Student: The target is a calcium-binding protein from Cyanophyceae, with the sequence MTSTLEAGSTVPLFISDFEGAMFFDEPQEGGGIFAVGQEDQTNILIFGDTNDVAAGGDEVDIIMAGAGNDNIMGAEGTDFMFGGFGDDVVRGGLGDDVVVGNQGSDLLIGGGGSDVFEFFADQFEAGDFDILLDFEKGEDSILIVGTNDAAYDVATGLLSVDGSEVAILAAGLDLNITPAASTVVLS

The starting minibinder is ERIVPVYTEIPIVREGDELVITQTDGKHTLTLRLRIDEDGDALIIKIVNRFGDEVRIHEVVLPKR

In silico complex, binder last:
């Protein structure tokens, strides 16, 4: 059975019976949203088209920044962060995070812990270029979905997908490139 | 107990025992699917990140308070 809830609907109370909270926010007139998740719970933060600033708490957090040029941070815990459309800053923080810039030119920062930077091969528009600021060999990994053709230039730090340079990380890394049927992992 | 009023222009859709929240921008679709497990002891959140025909899925399990 499928039903659609109207804008302004209250999320069912059963979520409040668990170690989590869900936040949706309307764009502020003339500006973006600033939100900080609460400690000791999972925060689900979902934003629209404004340029937003968000931080999670010390547990698992899920942040979907939407469109706009957003700045999101998972803080502590295992966090799932999605920049969406636009030029975003996505920082994992401490813990094992999933860092996803999606479309646009993004600045991606794993932080401490074992982090995964996720990409779709076809997400990159002409001129889009990401920066993976603190990639750590042996702790972090890059997952590219939709191709088995990726390359890392050890001299420059440039990451190429399907023959196009799409991102840069630290030069000089001894990365393992593990292709599968329709994915590539660099670690 | 915390109850958080939620106001959004993003549609929330009920599909069987799941609540489904989707953001779409062009070929990119990001979906959350929320359900209570069979025993009522956990909230299960599935994160579905899709671009065209390609998909990545993550799952988060929240225990009951």
């Amino acid at each position: 059975m499928t039903s659609t809830l109207e804008a302004g609907s209250t999320v069912p109370l059963f979520i409040s019976d668990f170690e989590g909270a869900m936040f949706f926010d309307e764009p502020q007139e003339g500006g973006g949203i600033f939100a900080v998740g609460q400690e000791d719970q999972t925060n689900i933060l979902i934003f629209g088209d404004t340029n937003d600033v968000a931080a999670g708490g010390d547990e698992v957090d899920i942040i979907m920044a939407g469109a706009g040029n957003d700045n999101i941070m998972g803080a502590e815990g295992t966090d799932f962060m999605f920049g969406g459309f636009g030029d975003d800053v996505v920082r994992g923080g401490l813990g094992d995070d999933v860092v996803v810039g999606n479309q646009g030119s993004d600045l991606l920062i794993g932080g401490g812990g074992s982090d995964v930077f996720e990409f779709f091969a076809d997400q990159f528009e002409a001129g889009d270029f990401d920066i993976l600021l603190d990639f750590e060999k042996g702790e972090d990994s890059i997952l590219i979905v939709g191709t088995n053709d990726a390359a890392y230039d050890v001299a420059t730090g440039l990451l190429s997908v399907d023959g196009s340079e799409v991102a840069i990380l630290a030069a000089g890394l001894d990365l393992n490139i593990t292709p599968a049927a329709s994915t590539v992992v660099l670690s | 107990e915390r109850i958080v009023p939620v106001y959004t222009e993003i549609p929330i859709v009920r599909e069987g025992d799941e609540l489904v929240i989707t953001q779409t921008d062009g070929k990119h679709t990001l979906t959350l699917r929320l359900r209570i497990d069979e025993d009522g002891d956990a909230l299960i959140i599935k994160i579905v990140n899709r671009f065209g025909d390609e998909v990545r899925i993550h799952e988060v399990v929240l225990p009951k308070r």

Tutor: All structures and effects on binding here are computed, not measured.

Student: What do the binder changes V6→L and A42→N do?

Tutor: They are predicted to be neutral, so the starting design remains the incumbent, the one each mutant builds on. V6 rests against target V11 and F24, whereas leucine finds no stable partner. Position 42 only grazes target F18 either way.

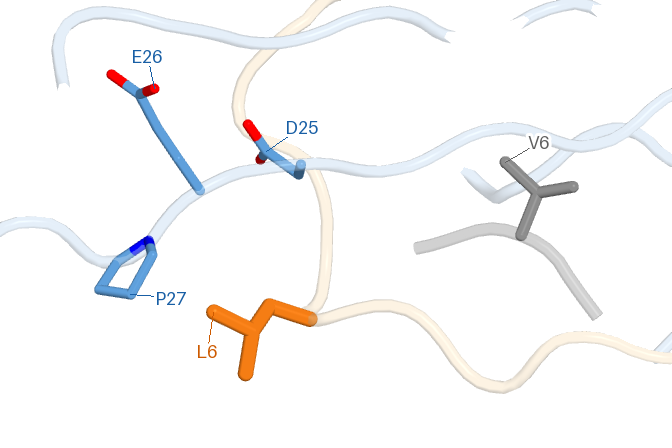
V6→L near target D25, E26 and P27, with the old binder overlaid on the new pose, the old side chain gray, the new one orange and target residues blue. Here and below, any dashes link polar atoms that lie close in one sampled model; the description keeps to bonds found in a majority of the models.

Student: How about I47→W with F51→R?

Tutor: That mutant ranks far worse. I47 sits against target I62, F80 and F82, and F51 against target F120 and its neighbors. The mutant cannot be placed reliably, so crowding by tryptophan and loss of the ring at 51 are only possible explanations.

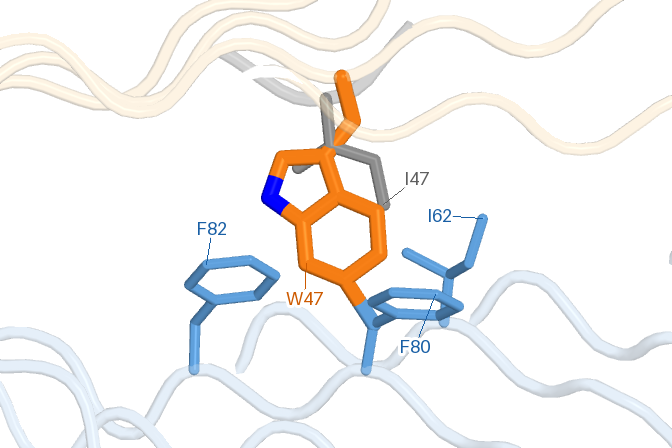
I47→W with target I62, F80 and F82.

Student: And D25→L with H28→K?

Tutor: The predicted effect is negative. Leucine still meets target F85 and adds G66, but lysine loses the hydrogen bond H28 makes to target N102. That bond may matter more than extra packing.

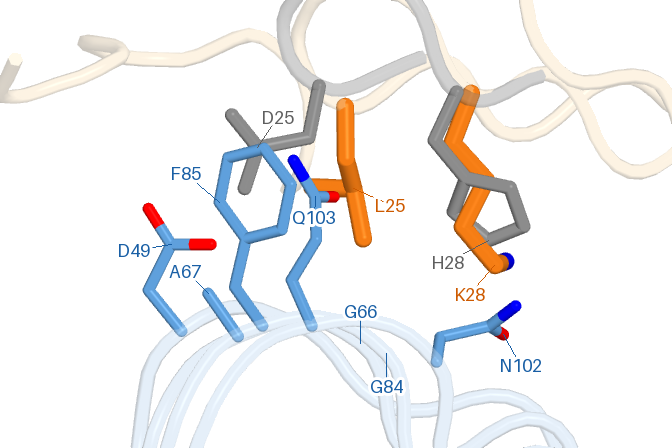
D25→L and H28→K with target G66, G84, F85 and N102.

Student: What happens with L62→M and R65→F?

Tutor: They are predicted to impair binding. Methionine keeps target T42 and reaches F18, but the binder's last residue lets go of target D17, F18 and E19. Losing its hydrogen bonds there plausibly outweighs the gain.

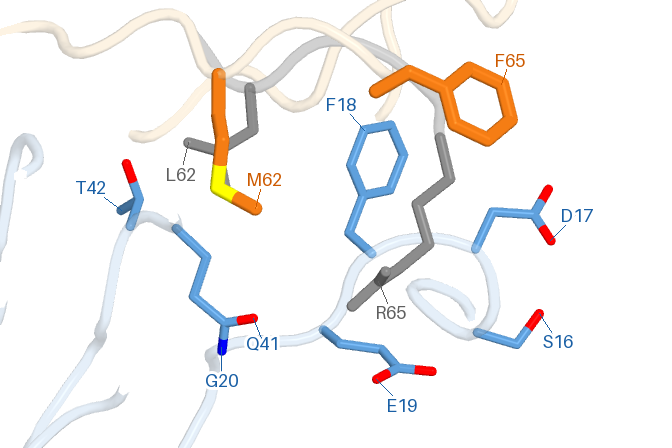
R65→F and L62→M with target D17, F18, E19 and T42.

Student: What about G16→E and L43→Y?

Tutor: The pair is predicted to be harmless, but is not kept. The pose shifts, position 16 loses its backbone bond to target M1, and position 43 leaves target F14, I15 and F18. Those contacts appear dispensable.

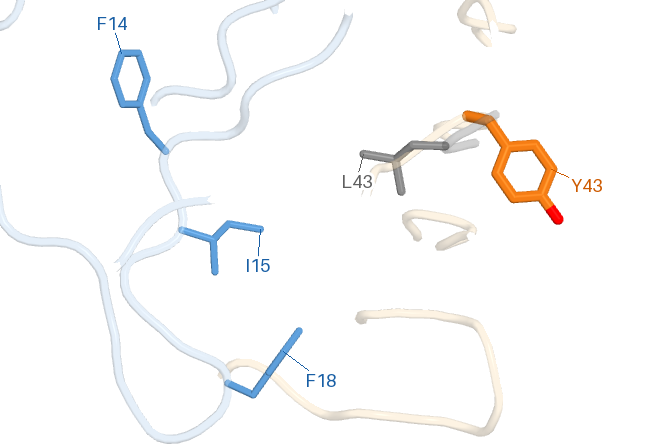
L43→Y with target F14, I15 and F18.

Student: Then V13→S with L62→F?

Tutor: This ranks worse. Position 13 has little contact to lose. Phenylalanine keeps target T42 and reaches target V60, which the binder's own V60 no longer touches, so the ring may displace a neighbor.

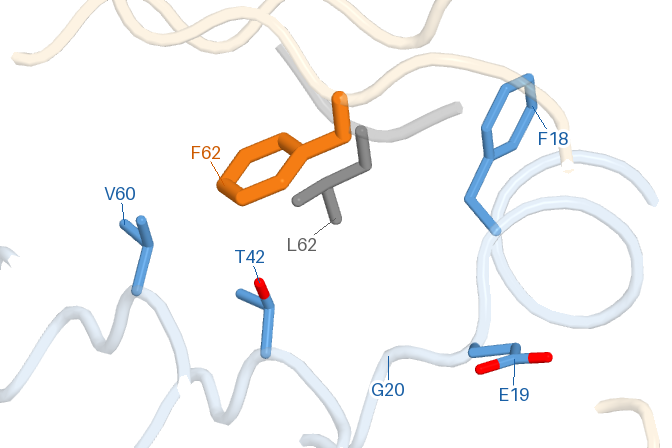
L62→F with target F18, T42 and V60.

Student: And V13→L with L62→R, at the same positions?

Tutor: The predicted effect is neutral, and the incumbent stays. Position 13 remains marginal, while arginine adds a hydrogen bond to target T42 and a salt bridge to E59. The shifted pose loses some packing on target F24, perhaps cancelling those gains.

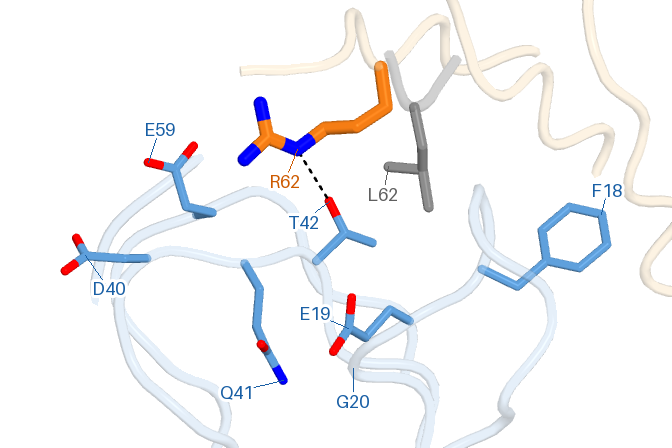
L62→R with target T42 and E59.

Student: What do P5→R and E54→R do?

Tutor: They are predicted to improve binding, and this mutant becomes the incumbent. P5 has no steady partner, but in the shifted pose R5 forms backbone hydrogen bonds with target I44 and I46, and binder Y7 also pairs with target I46. Proline lacks a backbone NH, so replacing it may let the first strand pair with the target. R54 keeps the packing on target F120, V145 and G146 and adds a salt bridge to D122, which suits a positive partner. Either change could carry the gain.

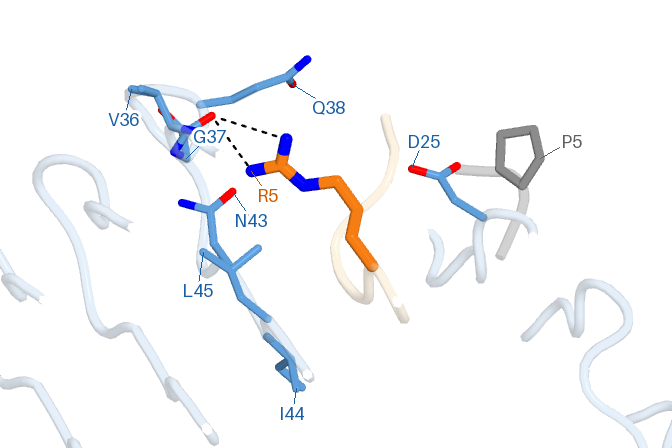
P5→R with target V36, I44 and L45, the old binder overlaid on the new pose.

Student: How does I12→V with T31→R fare?

Tutor: It ranks about the same and is not adopted. I12 lies against target L5 and F24, whereas the shorter valine only brushes target S3, T4 and L5. Position 31 has no lasting contact in either form.

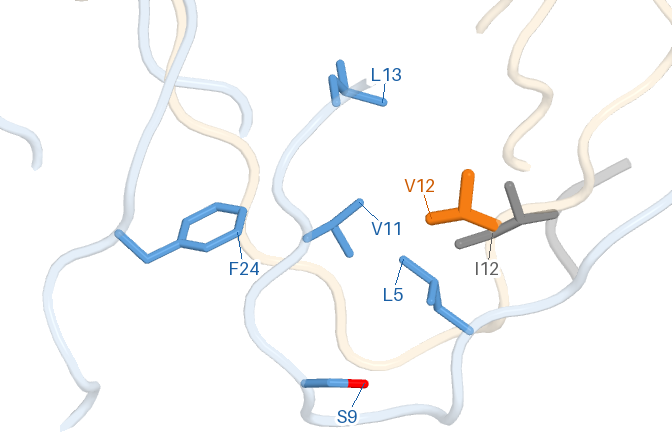
I12→V with target L5, L13 and F24.

Student: And I12→V with N49→D?

Tutor: This pair is predicted to be beneficial, and both changes carry forward. V12 now touches target L13. Aspartate keeps asparagine's contacts with target F82 and F120 and gains a hydrogen bond to N102. Since valine brings no gain alongside T31→R, N49→D is the likelier contributor, though it is not tested alone.

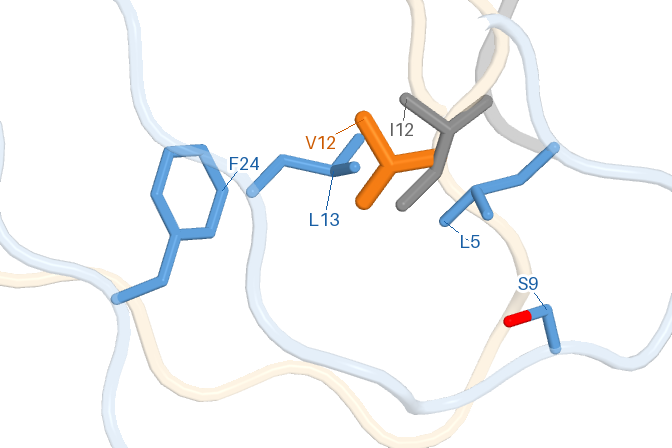
I12→V with target L5, S9, L13 and F24.

Student: What about P11→I and I36→V?

Tutor: They are predicted to be harmful. Position 11 leaves target A7, and position 36 trades target F18 for I15. As the pose shifts, binder I3 and V4 lose contacts with target T42 and I44, which may explain the drop.

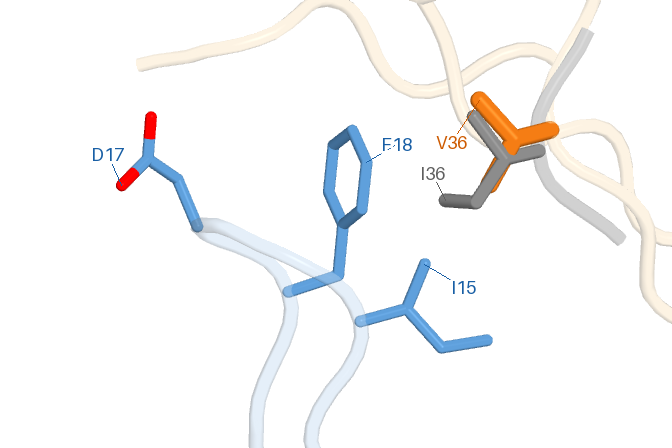
I36→V with target I15, D17 and F18.

Student: And V6→F with R14→H?

Tutor: The mutant ranks worse. In the incumbent, the V6 backbone bonds to target F23 and D25. Phenylalanine lies against target I44 and I46 without those bonds, suggesting that its bulk disturbs the strand pairing. Histidine gains a hydrogen bond to target S3, apparently too little to compensate.

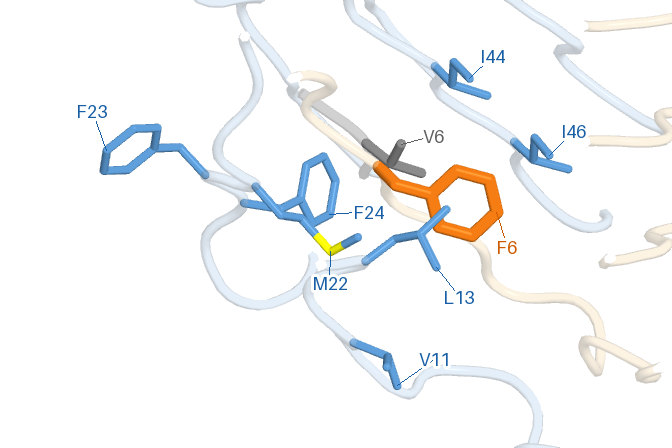
V6→F with target F23, F24, I44 and I46.

Student: What comes of V12→E and H58→Y?

Tutor: The predicted effect is strongly negative. Tyrosine retains histidine's contacts with target F80, V98 and E118 and adds F82, while position 12 moves from target L13 to P12. But the binder shifts, and its I3 and V4 again lose contacts. The larger ring or the new charge could be responsible.

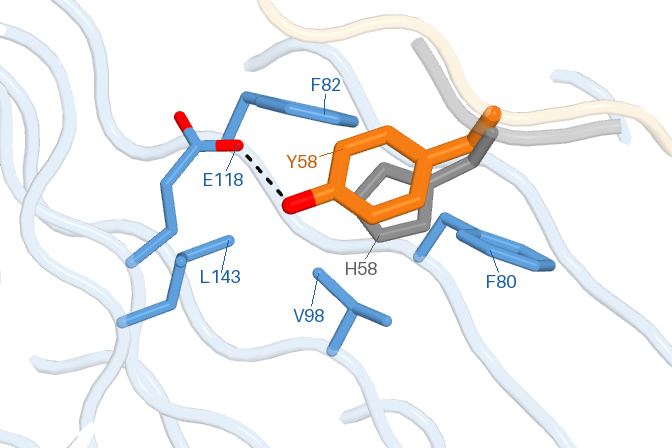
H58→Y with target F80, F82, V98 and E118.

Student: How about L34→Y with F51→H?

Tutor: They are predicted to be strongly deleterious. Tyrosine loses leucine's contact with target M22. Histidine stays on target F120 and even hydrogen-bonds to Q103 and D122. Both changes make hydrophobic positions more polar, and the new bonds may not repay the cost of shedding water.

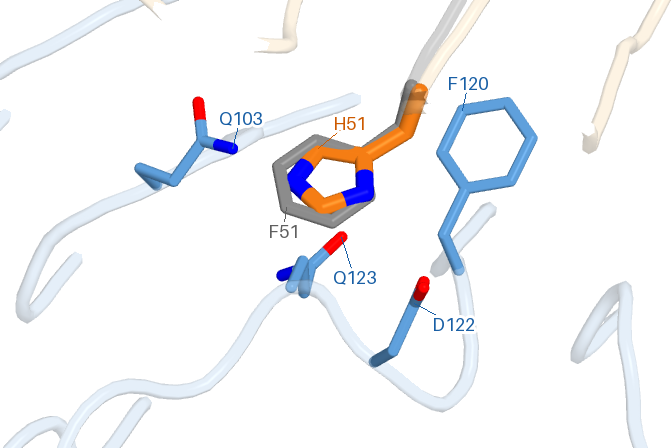
F51→H with target Q103, F120, D122 and Q123.

Student: And I36→A with K64→N?

Tutor: These are predicted to be harmless, leaving the incumbent in place. Both positions release target F18, and the salt bridge from K64 to target E19 disappears. This patch again seems to contribute little.

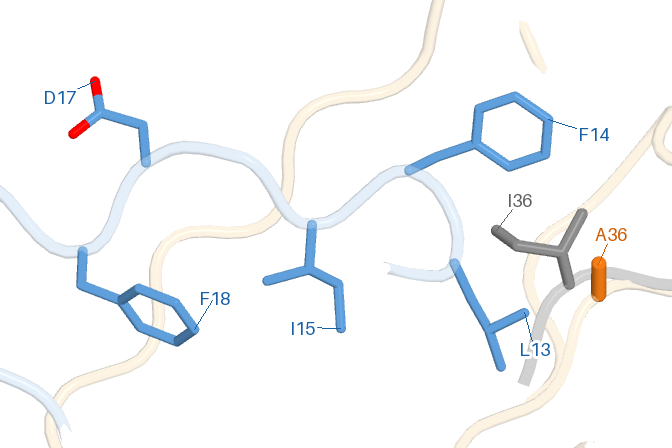
I36→A with target F14, I15 and F18.

Student: What do D25→Y and R54→Y do?

Tutor: They rank far worse. Y25 extends beyond target F85 to G84 and N102, but Y54 gives up target F120, G146 and the salt bridge to D122. The pose also shifts, loosening binder I3 and V4. These losses probably outweigh the added aromatic contact.

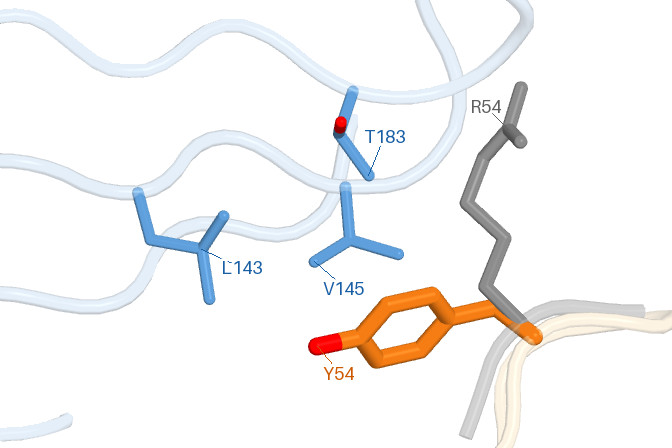
R54→Y with target L143, V145 and T183, the old binder overlaid on the new pose.

Student: What about I10→E with T29→S?

Tutor: The predicted effect is positive, making this the incumbent. Glutamate touches target I46 just as isoleucine does, and position 29 has no steady partner before or after. The contacts do not explain the gain.

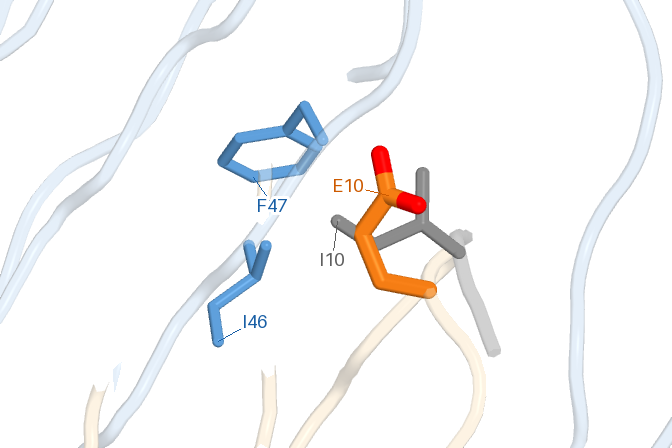
I10→E with target I46 and F47.

Student: And P11→T with L19→I?

Tutor: The pair is predicted to impair binding greatly. Position 11 makes no stable contact either way, while position 19 switches from target P12 to F14. The binder shifts, and its I3 and V4 lose contacts with target T42 and I44. Isoleucine's branching or a more flexible loop might unsettle the pose.

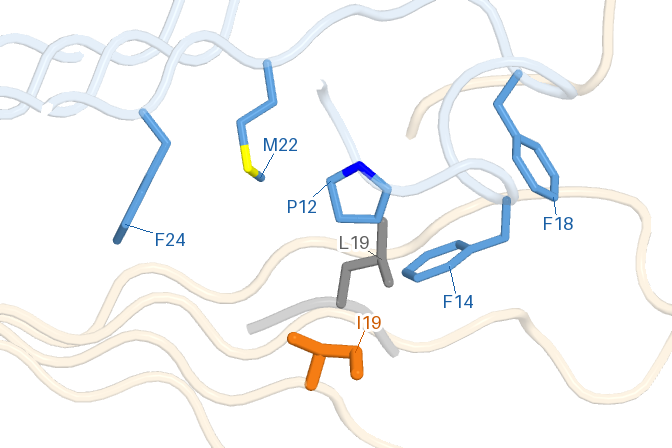
L19→I with target P12, F14 and M22.

Student: Which design ranks best overall?

Tutor: The one carrying P5→R, I10→E, I12→V, T29→S, N49→D and E54→R, which ranks far better than the start and has a confidently predicted interface. Its sequence is ERIVRVYTEEPVVREGDELVITQTDGKHSLTLRLRIDEDGDALIIKIVDRFGDRVRIHEVVLPKR

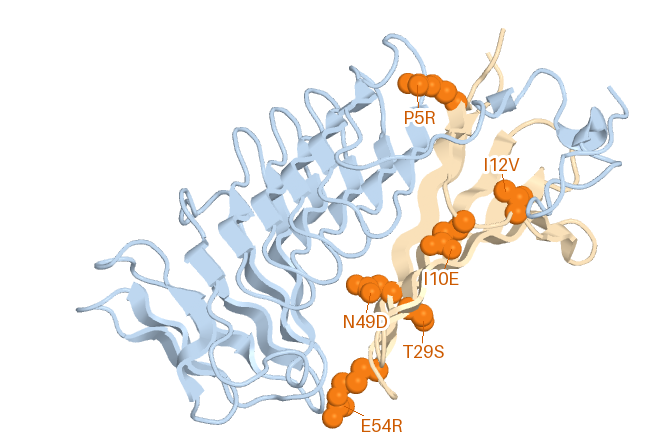
The final complex, with the target pale blue, the binder pale orange and side chains that differ from the start as orange spheres.

Student: So what does this target want from a binder?

Tutor: The predictions favor a first strand, around binder positions 3 to 9, whose backbone pairs with target A21, F23 and D25 and with target T42, I44 and I46. That goes with arginine rather than proline at 5 and a compact valine at 6. They also favor keeping hydrophobic binder L30, L32, I45 and I47 over target I62, M64, F80 and F82, and binder F51 on target F120. Around these, binder R54 and R56 offer positive charge to target D122 and E118, while binder H28 and H58 hydrogen-bond to target N102 and E118.

Because the changes come in pairs, blame is tentative, but the predictions disfavor larger aromatics at binder positions 6, 25, 34, 47, 54, 58 and 62, and polar replacements at 51. Side-chain contacts near target F18 look more negotiable. Above all, they favor preserving the strand pairing over adding local contacts at its expense.